# Designing a minibinder for a nuclear transport factor 2 family protein

The surface covered by this binder consisted mostly of beta strands, with a mix of hydrophobic and charged side chains. It belonged to a nuclear transport factor 2 family protein from unclassified Sorangiineae. All structures and binding effects described here were computed with a model, not measured.

The target, possibly one domain of the full protein: MNDPSPTLDPLSVAHRLYEAFRRGDGAALFALLHPDFTGYVSDGMPMAVGGAVPDRQHMLRVWGTIAAEYAVRPIPGEFIRADASRIVVLGHYCGSGLRKGGGGPIRAVFAHILDIRDNAIVSLKQITDTASWSV

The starting binder, 65 residues long: MSELEKKFADIVLALFKIGIKGKEAFIIAYKVFKEMYKDELEKDDSITKEELEKIFKEVEKEYYN

This is the structural model for those sequences.
Amino acid sequence: MNDPSPTLDPLSVAHRLYEAFRRGDGAALFALLHPDFTGYVSDGMPMAVGGAVPDRQHMLRVWGTIAAEYAVRPIPGEFIRADASRIVVLGHYCGSGLRKGGGGPIRAVFAHILDIRDNAIVSLKQITDTASWSV
Amino acid sequence: MSELEKKFADIVLALFKIGIKGKEAFIIAYKVFKEMYKDELEKDDSITKEELEKIFKEVEKEYYN
Repeated sequence: MNDPSPTLDPLSVAHRLYEAFRRGDGAALFALLHPDFTGYVSDGMPMAVGGAVPDRQHMLRVWGTIAAEYAVRPIPGEFIRADASRIVVLGHYCGSGLRKGGGGPIRAVFAHILDIRDNAIVSLKQITDTASWSV
Repeated sequence: MSELEKKFADIVLALFKIGIKGKEAFIIAYKVFKEMYKDELEKDDSITKEELEKIFKEVEKEYYN
């Protein structure tokens, strides 16, 4: 049995996620997702991306689909330790909105419920005010 | 206040600290709470949405006092 890398504090894993988003680093985003990853994105998100996300490849595809149409980033505000392996992050998606124009800037509240295992995110559930995305 | 109700209050307080308030804050707190503690809530049917609204108002009053 191999001795894996030192176990990171789940809070540190959570912070790394938003660092990767800030830099637009798709390789770092993918590396943070556990091979067994599953996710959920709020019903009513634009671009037909809402609902269950079956694996980490699909999570990258959801993020890529949104990033292609919207200039927004998730800006974390509060990190809550819900238990030993679960971090809840509250914040806002912020940015200039649709890249083609025709709408105003976006500031949409979010909650990300992160389950962390093996120094990686094994589950991400996103709750957001989807009405704020249709500006 | 029960332990679960204290957890809900903590979520509400965190939302207020990042500038989310009013009805929006309650809606988000309620959804987050239900997801975070769904297993516990399946075993404990004494916590109602109405009681959570009451807790929300109490936290709101104390935070914005």

Each design made one or two swaps in the template, meaning the best binder up to that point. The first template was the starting binder, which could not be placed reliably on the target.

1. Swapping Glu24 to Tyr and Val32 to Gly, both in the binder's second helix, was predicted to impair binding. Glycine tends to destabilize helices, but neither version had a dependable pose, and the loss could not be assigned to either swap.

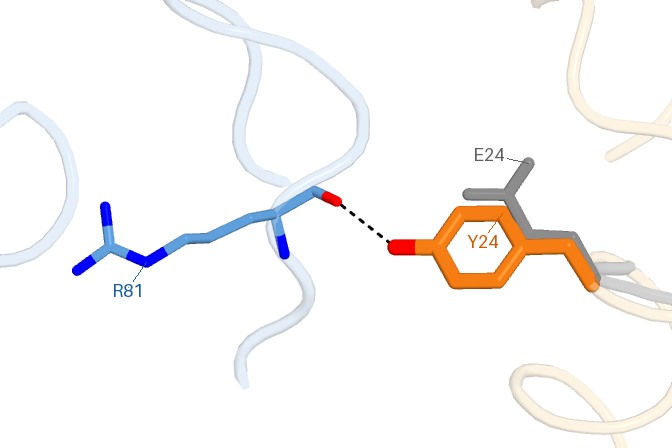
Glu24 to Tyr with target Arg81, the old binder overlaid on the new pose, showing the old side chain in gray, the new one in orange and the target in blue. Dashes in these pictures mark polar contacts in a single prediction; the text counts only contacts that most of the models share.

2. Ala14 to Val, in the first helix, left predicted binding about the same. The side chain grew by two methyl groups, and the binder's placement stayed uncertain.

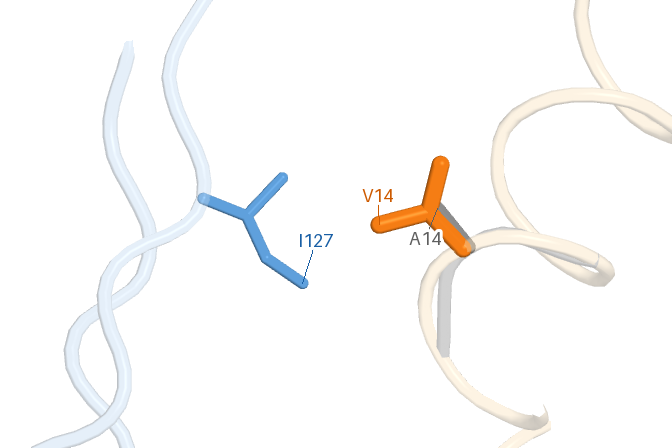
Ala14 to Val with target Ile127, the old binder overlaid on the new pose.

3. For Ile18 to Arg, the predicted effect was negative. A long, charged side chain replaced a hydrophobic one in the first helix, but there were no trustworthy contacts to explain the result.

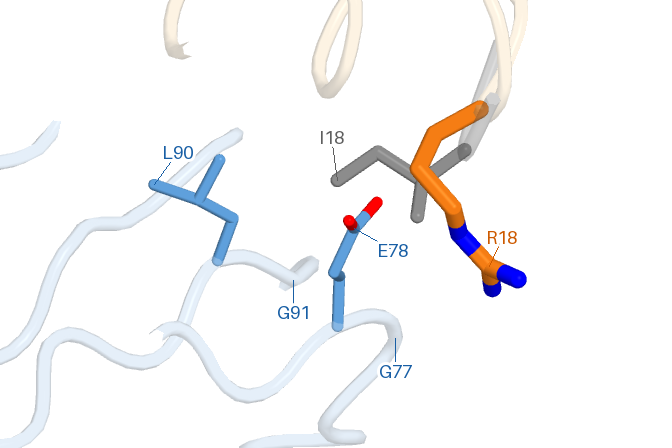
Ile18 to Arg with target Gly77, Glu78, Leu90 and Gly91.

4. Together, Ala14 to Pro and Lys17 to Arg made little difference to predicted binding. Whereas the template had no settled pose, here Pro14 grazed target Ile127, while Arg17 found no lasting partner. Neither first-helix swap was kept.

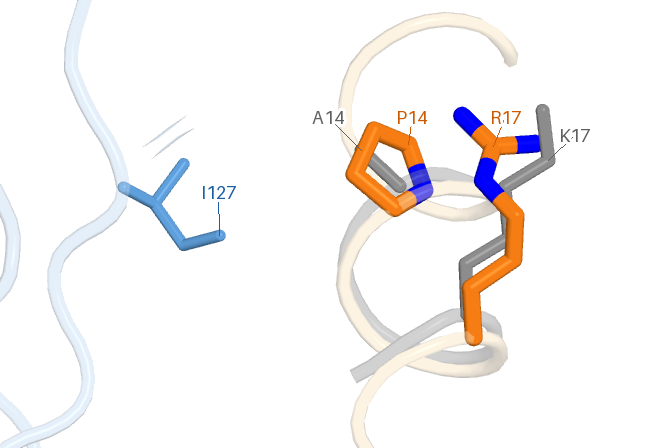
Ala14 to Pro and Lys17 to Arg with target Ile127, the old binder overlaid on the new pose.

5. With Leu15 to Arg, the design was predicted to bind more weakly. This again traded a hydrophobic residue in the first helix for a charged one, though uncertain poses before and after left the cause open.

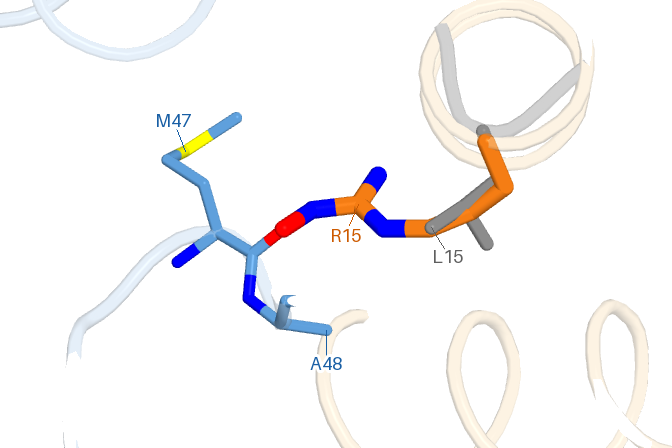
Leu15 to Arg with target Met47 and Ala48, the old binder overlaid on the new pose.

6. Ile20 to Val, in the loop between the first two helices, was predicted to improve binding greatly. The binder now took a well-defined position, with Val20 resting against target Val109. Valine keeps isoleucine's branched, hydrophobic character with one carbon fewer, which may have suited a tight space. This design became the template.

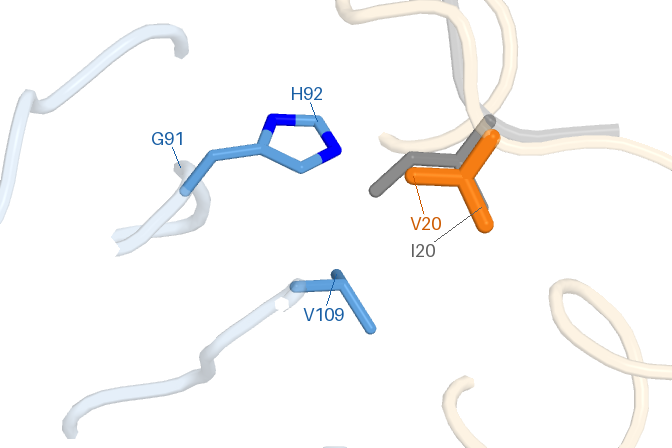
Ile20 to Val with target Gly91, His92 and Val109.

7. Combining Ile11 to Leu with Tyr37 to Ile had a strongly negative predicted effect. Ile11, in the first helix, had only brushed target Ile80 and Leu90, and Tyr37, in the second, had just reached target Ala82. The binder lost its defined pose, which such light contacts did not readily explain.

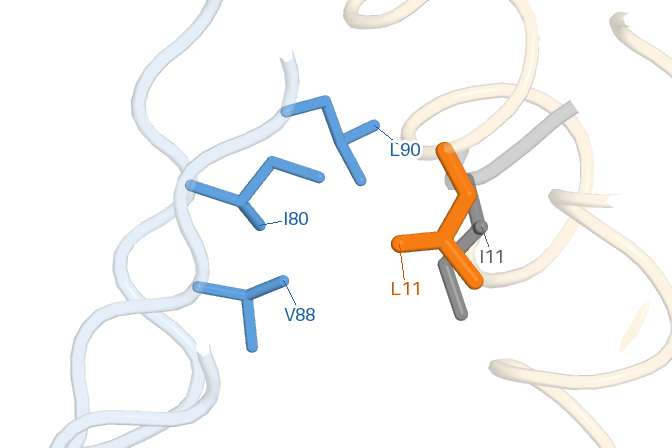
Ile11 to Leu with target Ile80, Val88 and Leu90, the variant overlaid on the template's pose.

8. Asp10 to Glu, in the first helix, was predicted to impair binding. Aspartate had made no consistent contact, and the longer glutamate skimmed target Ile80. An acid is a poor partner for that hydrophobic residue, though so faint a contact was weak evidence of a cause.

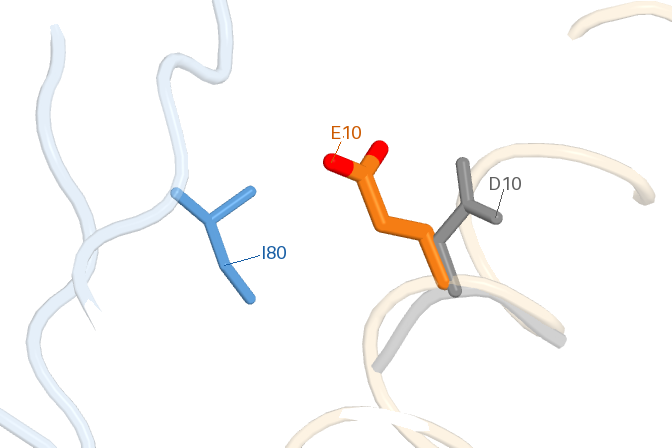
Asp10 to Glu with target Ile80.

9. The design carrying Ile18 to Thr was predicted to bind far more weakly. Ile18 had nestled against target Gly77, Glu78, Leu90, Gly91 and His92, and with threonine the pose became unreliable. Taken with the earlier arginine, this suggested that the patch favored a sizeable hydrophobic side chain.

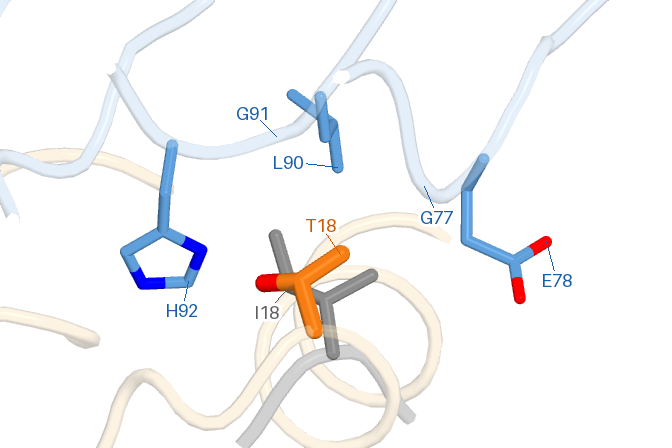
Ile18 to Thr with target Gly77, Glu78, Leu90, Gly91 and His92.

10. Glu24 to Arg, together with Ile47 to Leu, was predicted to improve binding by a wide margin. Glu24 had lain against target Val109, close to the like charge of target Asp129. Arg24 kept the Val109 contact and formed a salt bridge with Asp129. Binder residue 47, in a loop, had no stable contact in either form, so relief of repulsion at position 24 was the likelier cause, although the swaps were not separated. Both entered the template.

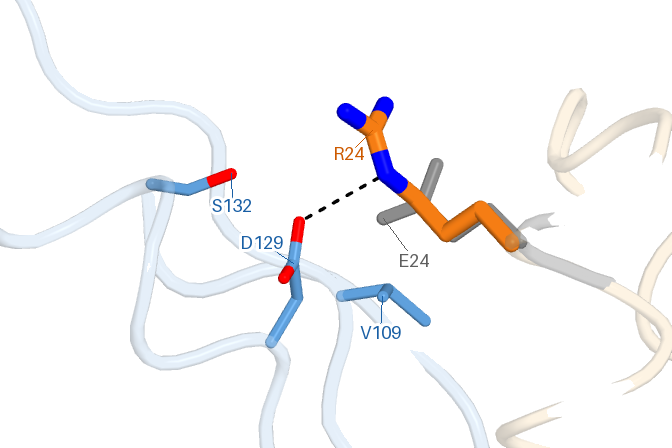
Glu24 to Arg with target Val109, Asp129 and Ser132.

11. The predicted effect of Arg24 to Gln was roughly neutral. Glutamine still touched target Val109 and replaced the salt bridge to Asp129 with a hydrogen bond. Avoiding a negative charge here may therefore have mattered more than supplying a positive one. The template retained arginine.

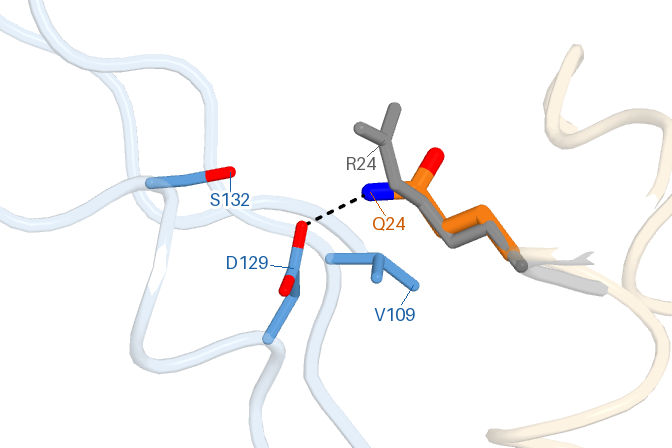
Arg24 to Gln with target Val109, Asp129 and Ser132.

12. Val20 to Ile, restoring the original loop residue, was predicted to impair binding severely. Isoleucine reached target His92 as well as Val109, while binder Arg24 lost its contact with Val109. The extra carbon may have nudged the binder out of a close fit, consistent with design 6.

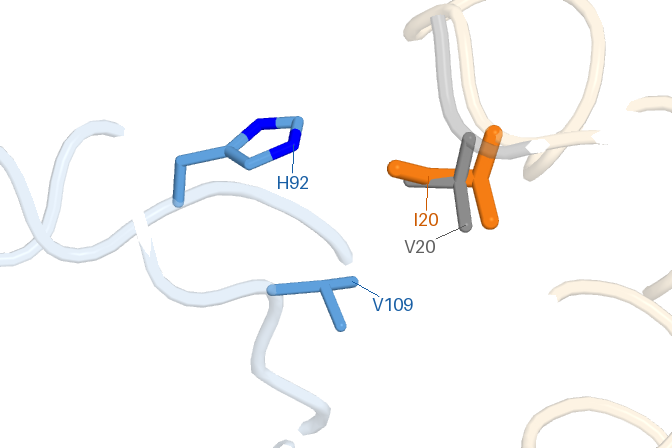
Val20 to Ile with target His92 and Val109.

13. Pairing Lys17 to Arg with Lys31 to Glu left predicted binding essentially unchanged. Arg17 added a salt bridge to target Glu78, which lysine had already touched. Position 31, in the second helix, leaned on target Ile127 with either charge, perhaps through the side chain's hydrocarbon stem. The swaps could have been neutral or offsetting, and neither was kept.

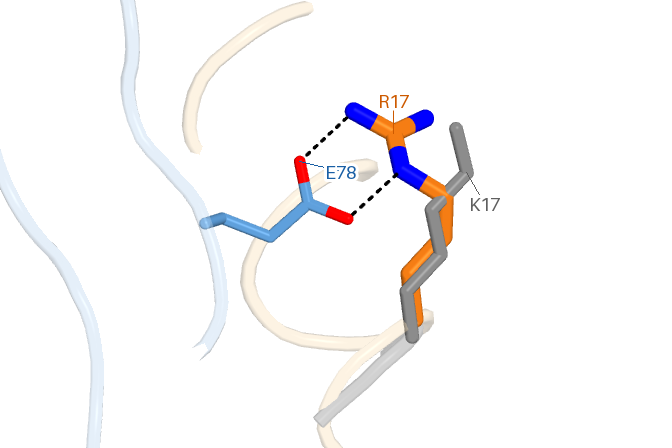
Lys17 to Arg with target Glu78.

14. With Leu15 to Gln and Glu35 to Ser, the binder was predicted to bind much more weakly. Gln15 still met target Leu90, but brought a polar amide to a hydrophobic contact. In the second helix, Glu35 had pressed against target Ile113 and Lys125, forming a salt bridge with the lysine. The short serine only grazed those two and Ile127. Either change could have caused the loss.

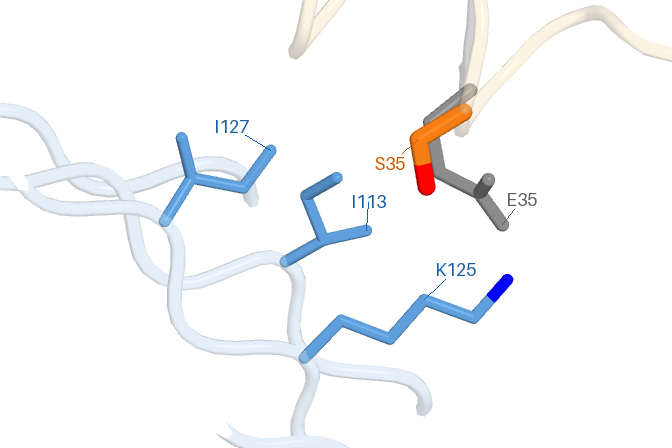
Glu35 to Ser with target Ile113, Lys125 and Ile127.

15. Met36 to Ala, in the second helix, was predicted to improve binding. The backbone hydrogen bond to target Arg86 survived, while packing shifted from target Val88 to Ile113. Elsewhere, binder Tyr37 settled onto target Ala82 and binder Arg24 left target Val109. Removing the long methionine plausibly let the helix seat more comfortably. This design became the template.

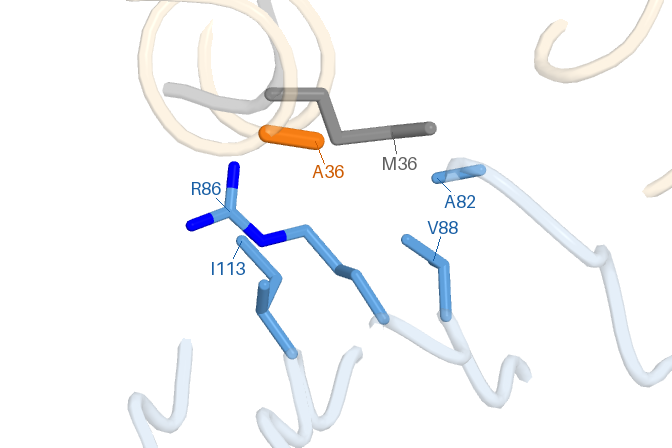
Met36 to Ala with target Ala82, Arg86, Val88 and Ile113.

16. For Arg24 to Tyr plus Ala36 to Pro, the predicted effect was strongly negative. The template had a salt bridge to target Asp129 and a backbone hydrogen bond to target Arg86 at these positions, but the variant could not be placed reliably. Proline disrupts helices and was a reasonable suspect, though tyrosine could not be cleared.

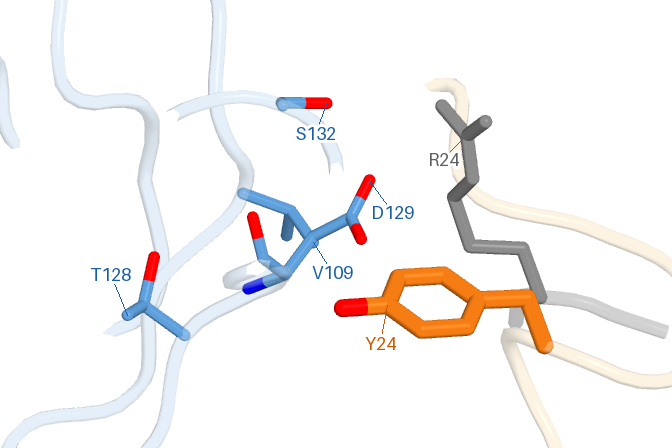
Arg24 to Tyr with target Val109, Thr128, Asp129 and Ser132.

17. Arg24 to Leu scarcely changed predicted binding. Leucine gave up the salt bridge but lay against both target Val109 and Asp129, and binder Val32 gained a contact with target Val88. Hydrophobic packing may have made up for the lost charge pair. The template stayed as it was.

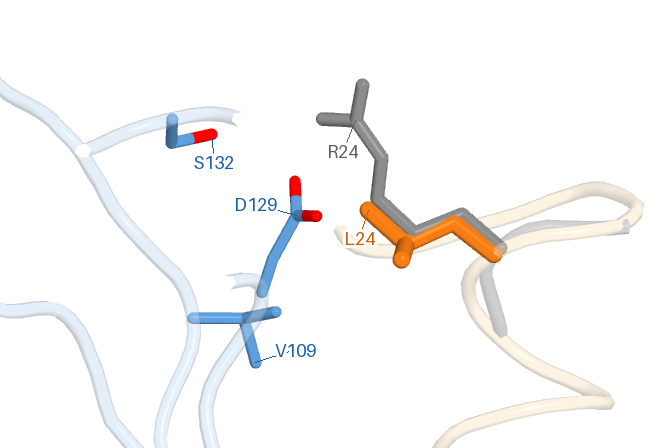
Arg24 to Leu with target Val109, Asp129 and Ser132.

18. The Glu35 to Tyr design was predicted to bind about as tightly as the template. Tyrosine kept the contacts with target Ile113 and Lys125 without the salt bridge. Binder Val32 also met target Val88, and binder Lys38 no longer sat near the like charge of Lys125, so gains and losses may have balanced. The swap was not adopted.

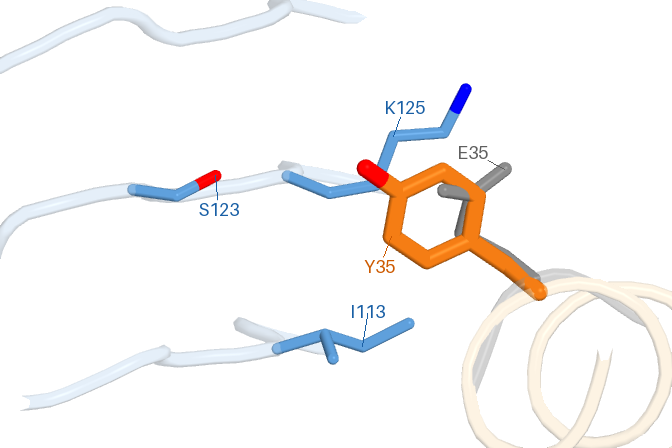
Glu35 to Tyr with target Ile113, Ser123 and Lys125.

19. Arg24 to Phe had no clear predicted effect. Like leucine, phenylalanine exchanged the salt bridge for packing against both target Val109 and Asp129, again suggesting that a positive charge was optional here. Arginine remained in the template.

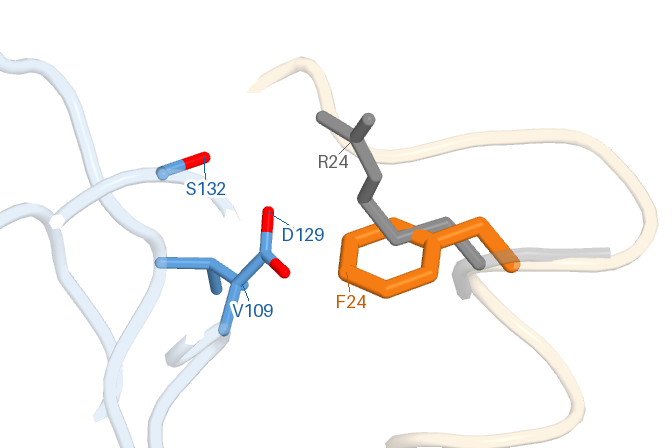
Arg24 to Phe with target Val109, Asp129 and Ser132.

The best binder overall was design 15, which carried Ile20 to Val, Glu24 to Arg, Met36 to Ala and Ile47 to Leu. It had a confidently modelled interface and was predicted to bind far more tightly than the starting binder.

Its sequence: MSELEKKFADIVLALFKIGVKGKRAFIIAYKVFKEAYKDELEKDDSLTKEELEKIFKEVEKEYYN

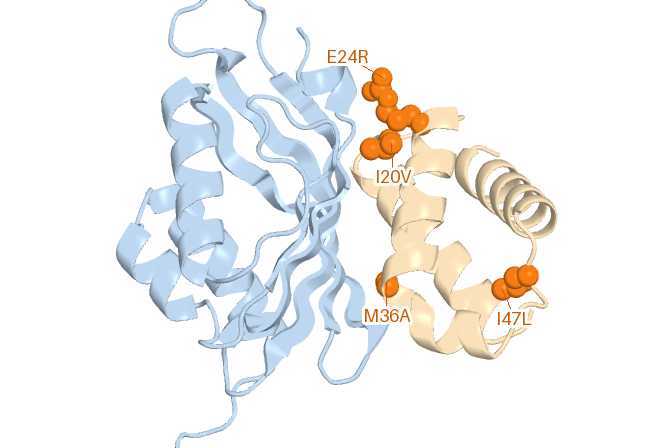
The final complex, with the target in pale blue, the binder in pale orange and the side chains that differ from the start as orange spheres.

The predictions favored closely fitted hydrophobic side chains against the target's strands. The clearest cases were binder Ile18, on the patch around target Leu90 and Gly91, and binder Val20, on target Val109. Arginine or threonine at position 18 fared poorly, as did the slightly larger isoleucine at 20. At position 36, the small alanine was preferred to methionine, with the backbone bond to target Arg86 intact. Binder Ala14, Leu15, Ile28 and Tyr37 added packing against target Ile80, Leu90, Val109 and Ala82, respectively.

Near the target's charges, the predictions allowed more variety. Facing target Asp129, binder position 24 accepted arginine, glutamine, leucine or phenylalanine, and glutamate appeared to be the residue to avoid. Position 35 accepted glutamate or tyrosine, both long enough to lie against target Ile113 and Lys125. Paired swaps gave more tentative warnings against a polar residue at 15, a short one at 35, glycine or proline in the second helix, and replacing Ile11 and Tyr37 together.